Interviewer: A tyrosine, with its broad ring and hydroxyl tip, sits on a strand of our target, the DUF3168 domain-containing protein from Acinetobacter. The target reads: MSYLPIYKTLKQSPAVVAILGAEPRVYEDIAPVGATVPYVVWQDLGGKSLNYVDNMPADNDDVMYQLKVYDTNAERASEVRSVVRKALELYCYILNPRISGVDPPTKQYFRGFDASWIHEA

The starting minibinder, 69 residues long, reads: DEPLSPEEEEDFEFYERFLRRNLPYFKRKGLGRLLRMVLRMAYRPESSPAFRRRMFELYRELAEELLRQ

Predicted structure:
Amino acid sequence: MSYLPIYKTLKQSPAVVAILGAEPRVYEDIAPVGATVPYVVWQDLGGKSLNYVDNMPADNDDVMYQLKVYDTNAERASEVRSVVRKALELYCYILNPRISGVDPPTKQYFRGFDASWIHEA
Amino acid sequence: DEPLSPEEEEDFEFYERFLRRNLPYFKRKGLGRLLRMVLRMAYRPESSPAFRRRMFELYRELAEELLRQ
């Protein structure tokens, strides 16, 4: 079973904690209804490939995740994405680095990236 | 010789730090793994020709470093 310490790593970052709280607003798969913006949602990309540029399969050591920052202010979402990315940069590499859009139901902007994490079992 | 955009420069610096930090891993796994990872970085969505050139130059530098160890 792959170990991926996204929550723990972000909790250890003073810059992230300053924005997202001491128990940072970082959620797996789905945020609580009415979550305070900004917040981060991440999800496992296990069954999805990040090889959209070429046909090379992911290596067995790769653990792939997508992270999105949600906010009602697009610029702030982008700034928080940068802070989150810097906190993770020691442990992962970023492939799709500027995911962007709006979540229609909530009218919140999201800014995110795909991350590959090296995990040698 | 076209300069990278500010966003591409930030991404390049990030990739360089990541690759250098993980050189012990690449030494264990071999240059093929390093090359495959650099290719994914270089040909990520919306990459520029300049960004790709910078990444391949970095690959060459790191590969030479690993061969000397």

What do we know about the pair?

Designer: Every structure and binding change here is a computational prediction, not an observation. The starting binder has no reliable placement on the target. Each round is compared with the best design so far, the reference.

Interviewer: What does p.Arg44Asn do, in a binder loop?

Designer: It is predicted to be harmful. A positive charge goes, but neither version docks convincingly, so contacts offer no explanation.

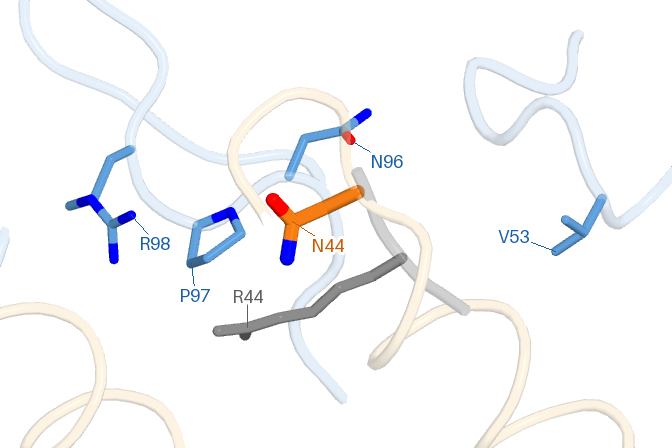
Binder change p.Arg44Asn near target Asn96, Pro97 and Arg98, with the old side chain gray, the new one orange and target residues blue. Only one of the repeated predictions is pictured each time, with dashes for its possible hydrogen bonds; the text counts only contacts that most of the models share.

Interviewer: And p.Arg40Ile in the second helix, with p.Pro45Ile in the loop?

Designer: Together they are predicted to be harmful. A charge and a rigid proline give way to greasy side chains, but placement stays uncertain and neither can be singled out.

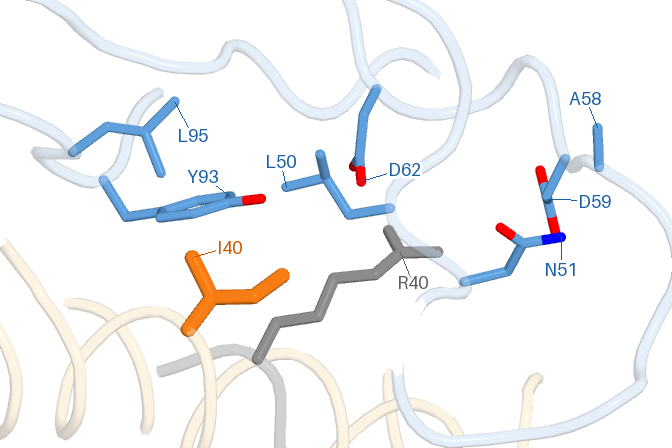
Change p.Arg40Ile with target Asp62, Tyr93 and Leu95.

Interviewer: How about p.Glu7Leu in the first helix, with p.Arg40Ala?

Designer: The pair is predicted to be neutral. Two opposite charges go and the binder remains unplaced, so we keep the start.

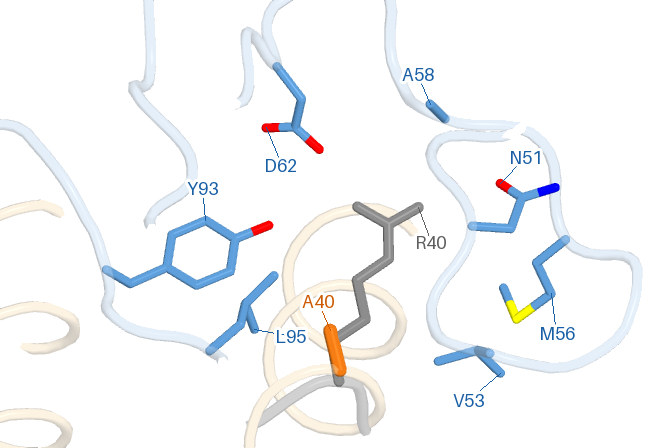
Change p.Arg40Ala with target Asp62, Tyr93 and Leu95.

Interviewer: What of p.Met37Val, in the second helix?

Designer: Harmless, by prediction, though no gain. The shorter, branched side chain yields no dependable pose and is not kept.

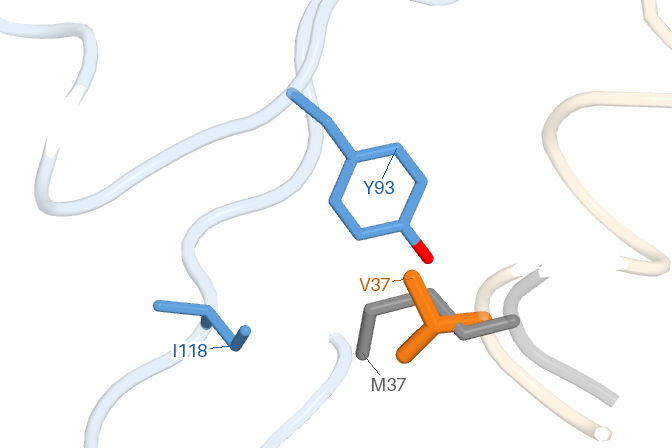
Change p.Met37Val with target Tyr93 and Ile118.

Interviewer: And p.Asp11Asn with p.Tyr25Leu, both in the first helix?

Designer: That combination is predicted to be harmful. It removes an acid and an aromatic ring, and without a trustworthy pose I cannot say which matters.

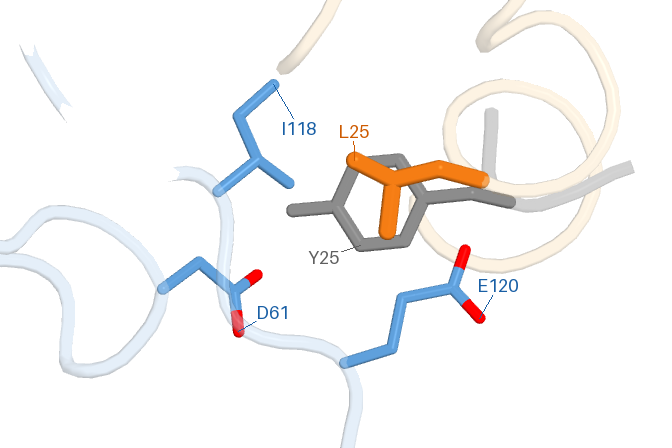
Change p.Tyr25Leu with target Asp61, Ile118 and Glu120.

Interviewer: What about p.Leu39Met, in the second helix?

Designer: It is predicted to make no difference. One hydrophobic side chain replaces another, and docking stays unresolved.

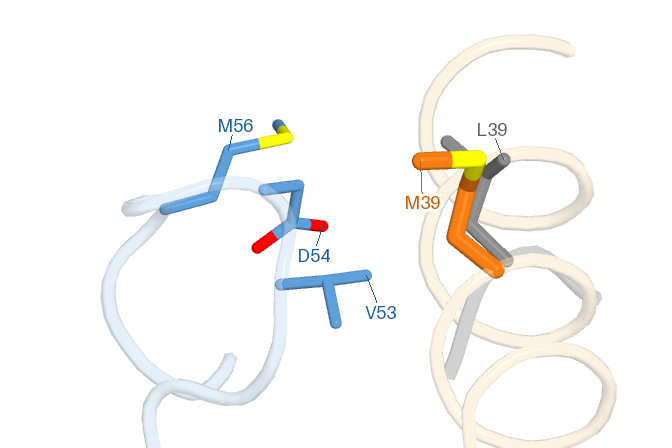
Change p.Leu39Met with target Val53, Asp54 and Met56.

Interviewer: And p.Met41Lys, further along?

Designer: The prediction is harmful. A hydrophobic position becomes charged, though there are no reliable contacts to interpret.

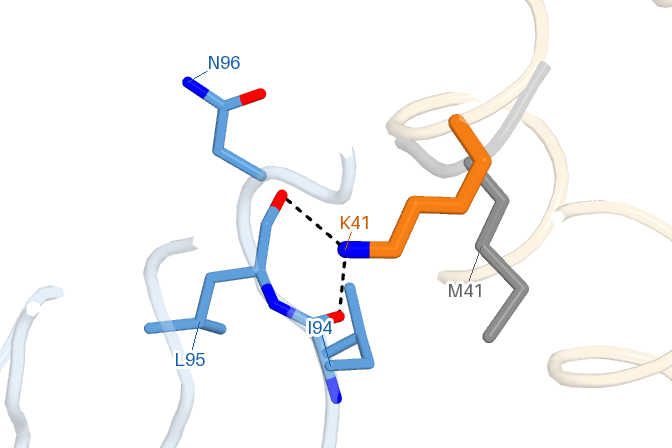
Change p.Met41Lys with target Ile94, Leu95 and Asn96, the old binder laid onto the new pose.

Interviewer: How does p.Asp11Phe fare?

Designer: It is predicted to be harmless, without helping. A ring in place of the acid leaves the binder just as unsettled.

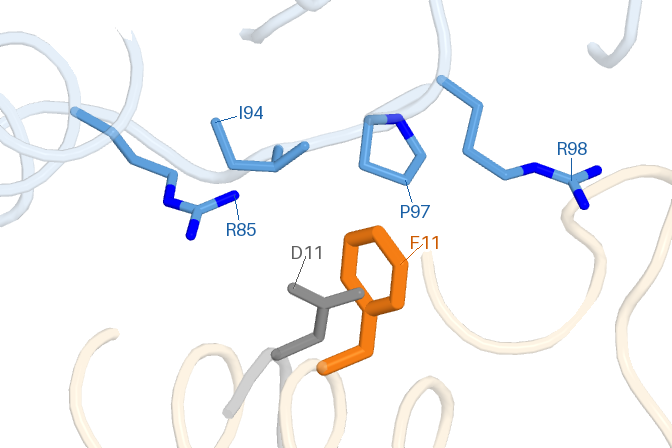
Change p.Asp11Phe with target Arg85, Ile94, Pro97 and Arg98.

Interviewer: And p.Tyr15Ala with p.Arg28Ser, in the first helix?

Designer: Trimming both is predicted to be harmful. With no credible pose, the cause is unclear, and the start remains the reference.

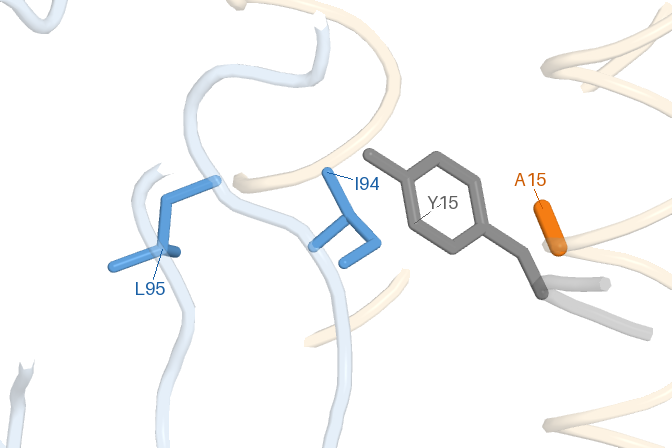
Change p.Tyr15Ala with target Ile94 and Leu95.

Interviewer: What does p.Arg21His do in that helix?

Designer: It is predicted to be helpful, and becomes the reference. The binder now has a credible pose, with His21 resting against target Leu90. A compact, mostly uncharged ring plausibly suits that hydrophobic loop residue better than a long, charged arginine.

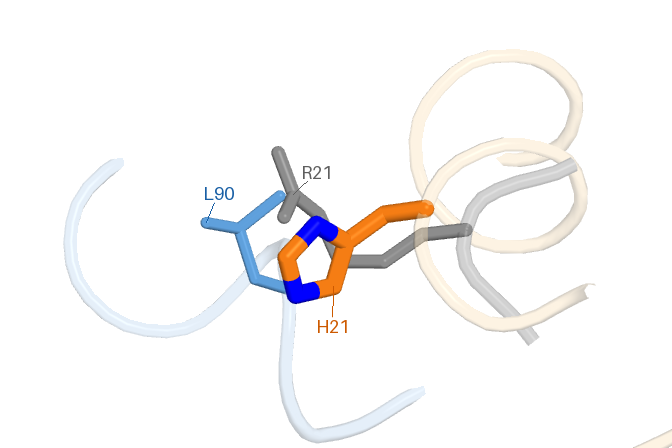
Change p.Arg21His with target Leu90.

Interviewer: From there, p.Met41Ile?

Designer: It is predicted to be very harmful. Binder Met41 lies against the strand tyrosine, target Tyr93, and with isoleucine the pose is no longer dependable. Since lysine also fared poorly earlier, I infer that the position wants a side chain that is both flexible and hydrophobic.

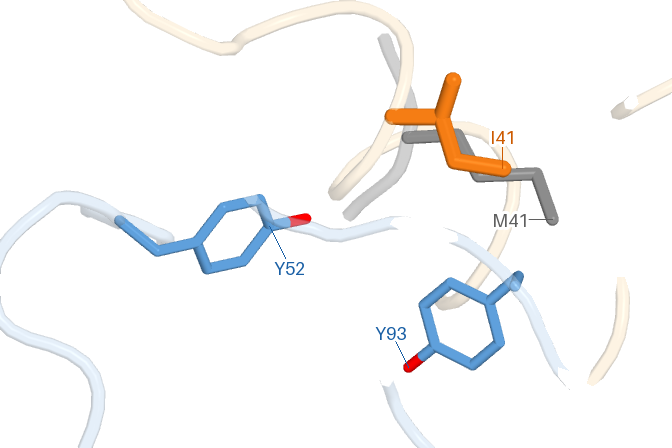
Change p.Met41Ile with target Tyr52 and Tyr93.

Interviewer: And p.Glu10Gln in the first helix, with p.Arg40Gln?

Designer: Harmful, the prediction says, and the placement becomes uncertain. Binder Glu10 only grazes target Ser82 and Arg85. Binder Arg40 forms salt bridges with target Asp54 and Asp62, hydrogen-bonds to Tyr93, and touches Met56, Ala58 and Leu95. Glutamine cannot make salt bridges, so Arg40 is the likelier loss, but it is never changed alone.

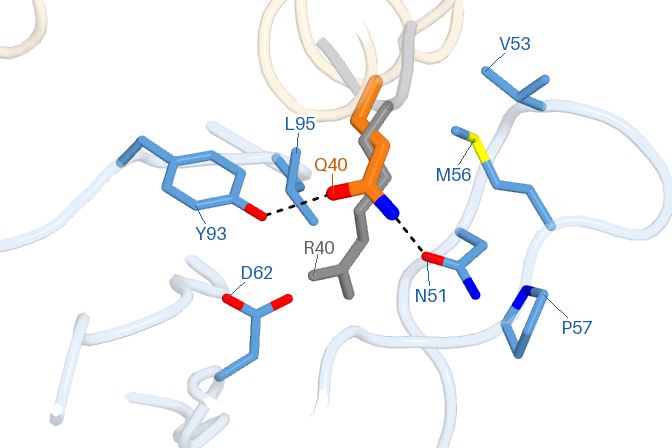
Change p.Arg40Gln with target Met56, Asp62, Tyr93 and Leu95.

Interviewer: What about p.Tyr15Thr?

Designer: This is predicted to be harmful. Binder Tyr15 leans on target Tyr93 and Ile94 and hydrogen-bonds to the Ile94 backbone. Threonine keeps no stable contact, presumably for lack of reach. Elsewhere, binder Arg36 gains target Met56 and binder Met41 gains Ile94, while binder Leu39 and Arg40 lose Met56, and Arg40 also loses Ala58.

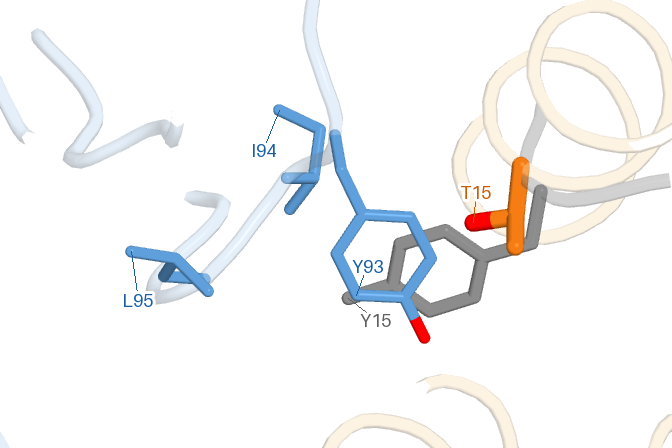
Change p.Tyr15Thr with target Tyr93, Ile94 and Leu95.

Interviewer: And p.Arg33Phe with p.Tyr43His, in the second helix?

Designer: They are predicted to be severely harmful, leaving no reliable pose. Binder Arg33 pairs with target Asp59 and Asp62, which phenylalanine cannot do, while binder Tyr43 has no lasting target contact. That points toward the lost charge, without isolating it.

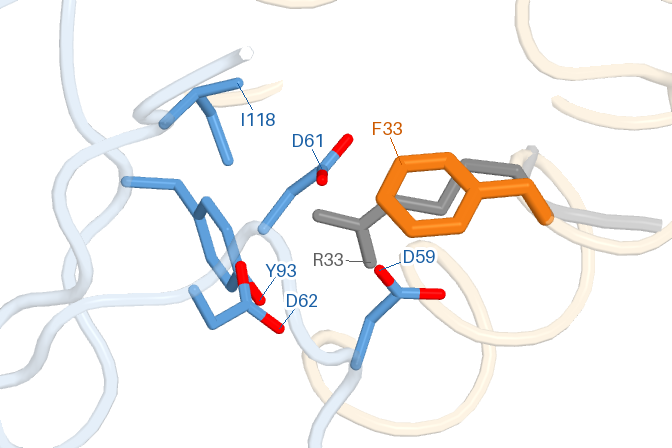
Change p.Arg33Phe with target Asp59, Asp61 and Asp62, the variant laid onto the earlier design's pose.

Interviewer: What happens with p.Glu7Asp and p.Met37Val together?

Designer: The pair is predicted to be helpful, and both enter the reference. Binder Glu7 touches target Arg98, and the shorter Asp7 adds a salt bridge to it. Binder Val37 keeps methionine's contact with target Tyr93 but gives up Ile118, and binder Arg40 loses target Met56. The salt bridge is a tempting explanation, but valine's earlier neutral result came in an unplaced binder, so the credit stays shared.

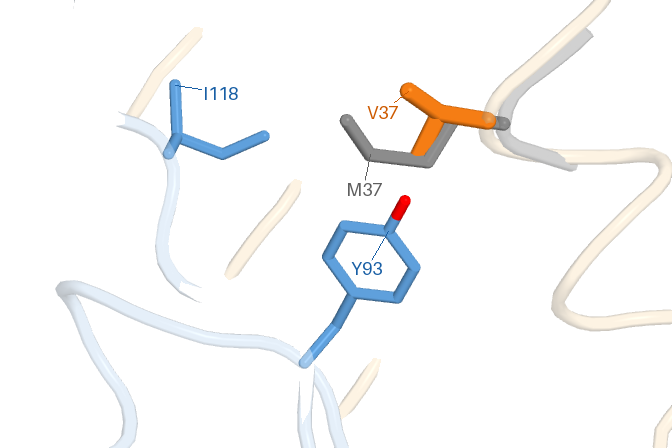
Change p.Met37Val with target Tyr93 and Ile118.

Interviewer: How about p.Arg17Glu in the first helix, with p.Arg44Phe?

Designer: These are predicted to be harmful. Binder Arg17, although near target Lys86, forms a salt bridge with Glu89, whereas Glu17 sets acid against acid. Binder Phe44 trades arginine's like-charge approach to target Arg98 for contact with Pro97. Binder Glu10 gains bonds to target Ser82 and Arg85, and binder Asp11 reaches Pro97. However, binder Phe14 and Tyr15 both lose target Tyr93, and Phe14 loses Ile94. The charge reversal may be the cost, but the changes are not separated.

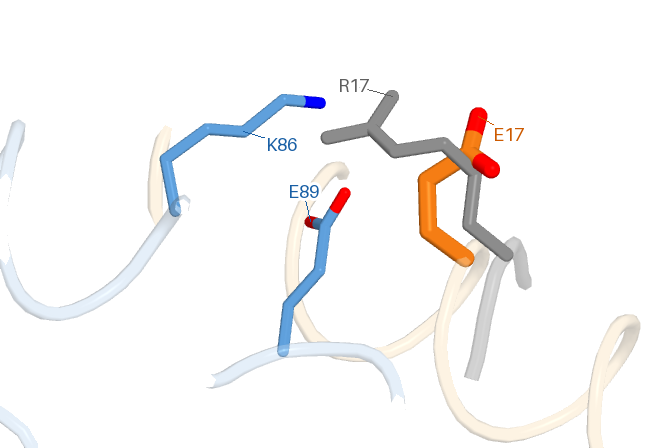
Change p.Arg17Glu with target Lys86 and Glu89.

Interviewer: And p.Phe14Glu, in the first helix?

Designer: It is predicted to be strongly helpful, giving a new reference. Binder Phe14 touches target Arg85, Glu89, Tyr93 and Ile94. Glu14 gives up the last two and forms a salt bridge with Arg85, while staying against the like-charged Glu89. I infer that beside this charged target helix, pairing with the arginine is worth more than the ring's packing.

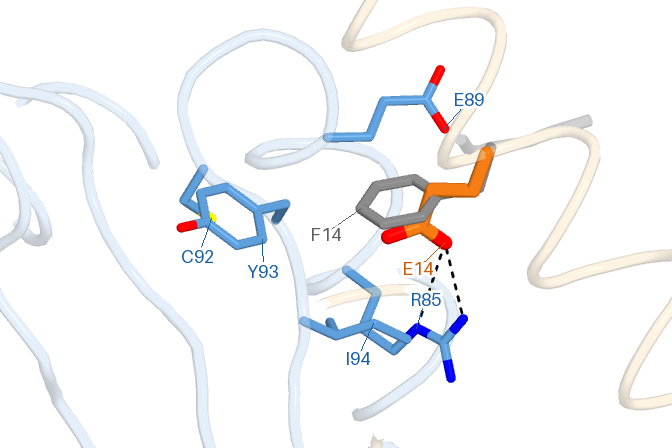
Change p.Phe14Glu with target Arg85, Glu89, Tyr93 and Ile94.

Interviewer: What does p.Leu39Met do on this reference?

Designer: Again it is predicted to be neutral, and it is not kept. Neither side chain holds a consistent contact with the target.

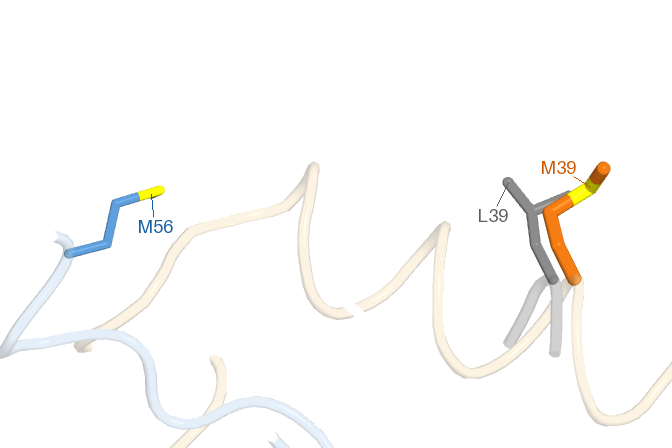
Change p.Leu39Met with target Met56.

Interviewer: Which design comes out best overall?

Designer: The one carrying p.Glu7Asp, p.Phe14Glu, p.Arg21His and p.Met37Val. It is predicted to be far better than the start, with a confidently modelled interface. Its sequence is: DEPLSPDEEEDFEEYERFLRHNLPYFKRKGLGRLLRVVLRMAYRPESSPAFRRRMFELYRELAEELLRQ

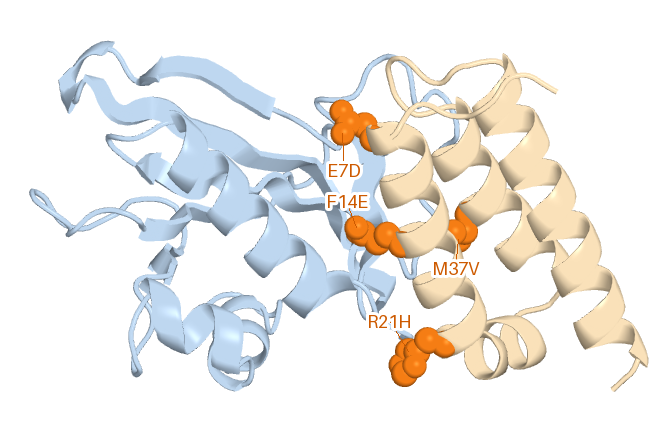
The final complex, target pale blue and binder pale orange, with side chains that differ from the start as orange spheres.

Interviewer: So what does this target want from a binder?

Designer: The predictions favor a hydrophobic center flanked by matched charges. Binder Tyr15, Phe18, Val37 and Met41 gather around target Tyr93, with a long aromatic favored at 15 and methionine at 41. Binder His21 puts a compact ring against target Leu90.

On one flank, acids at binder positions 7, 11 and 14 meet target Arg85 and Arg98, and binder Arg17 pairs with Glu89. On the other, binder Arg33 and Arg40 meet target Asp62, binder Lys29 meets Asp61, and binder Arg28 meets Glu120. Some of these roles, including those of Phe18 and Lys29, rest on modelled contacts alone.

The predictions argue against shrinking binder Tyr15 or putting isoleucine or lysine at 41. More tentatively, since the evidence comes from paired changes, they favor keeping the positive charge at 17, 33 and 40 wherever the binder faces the target's acids.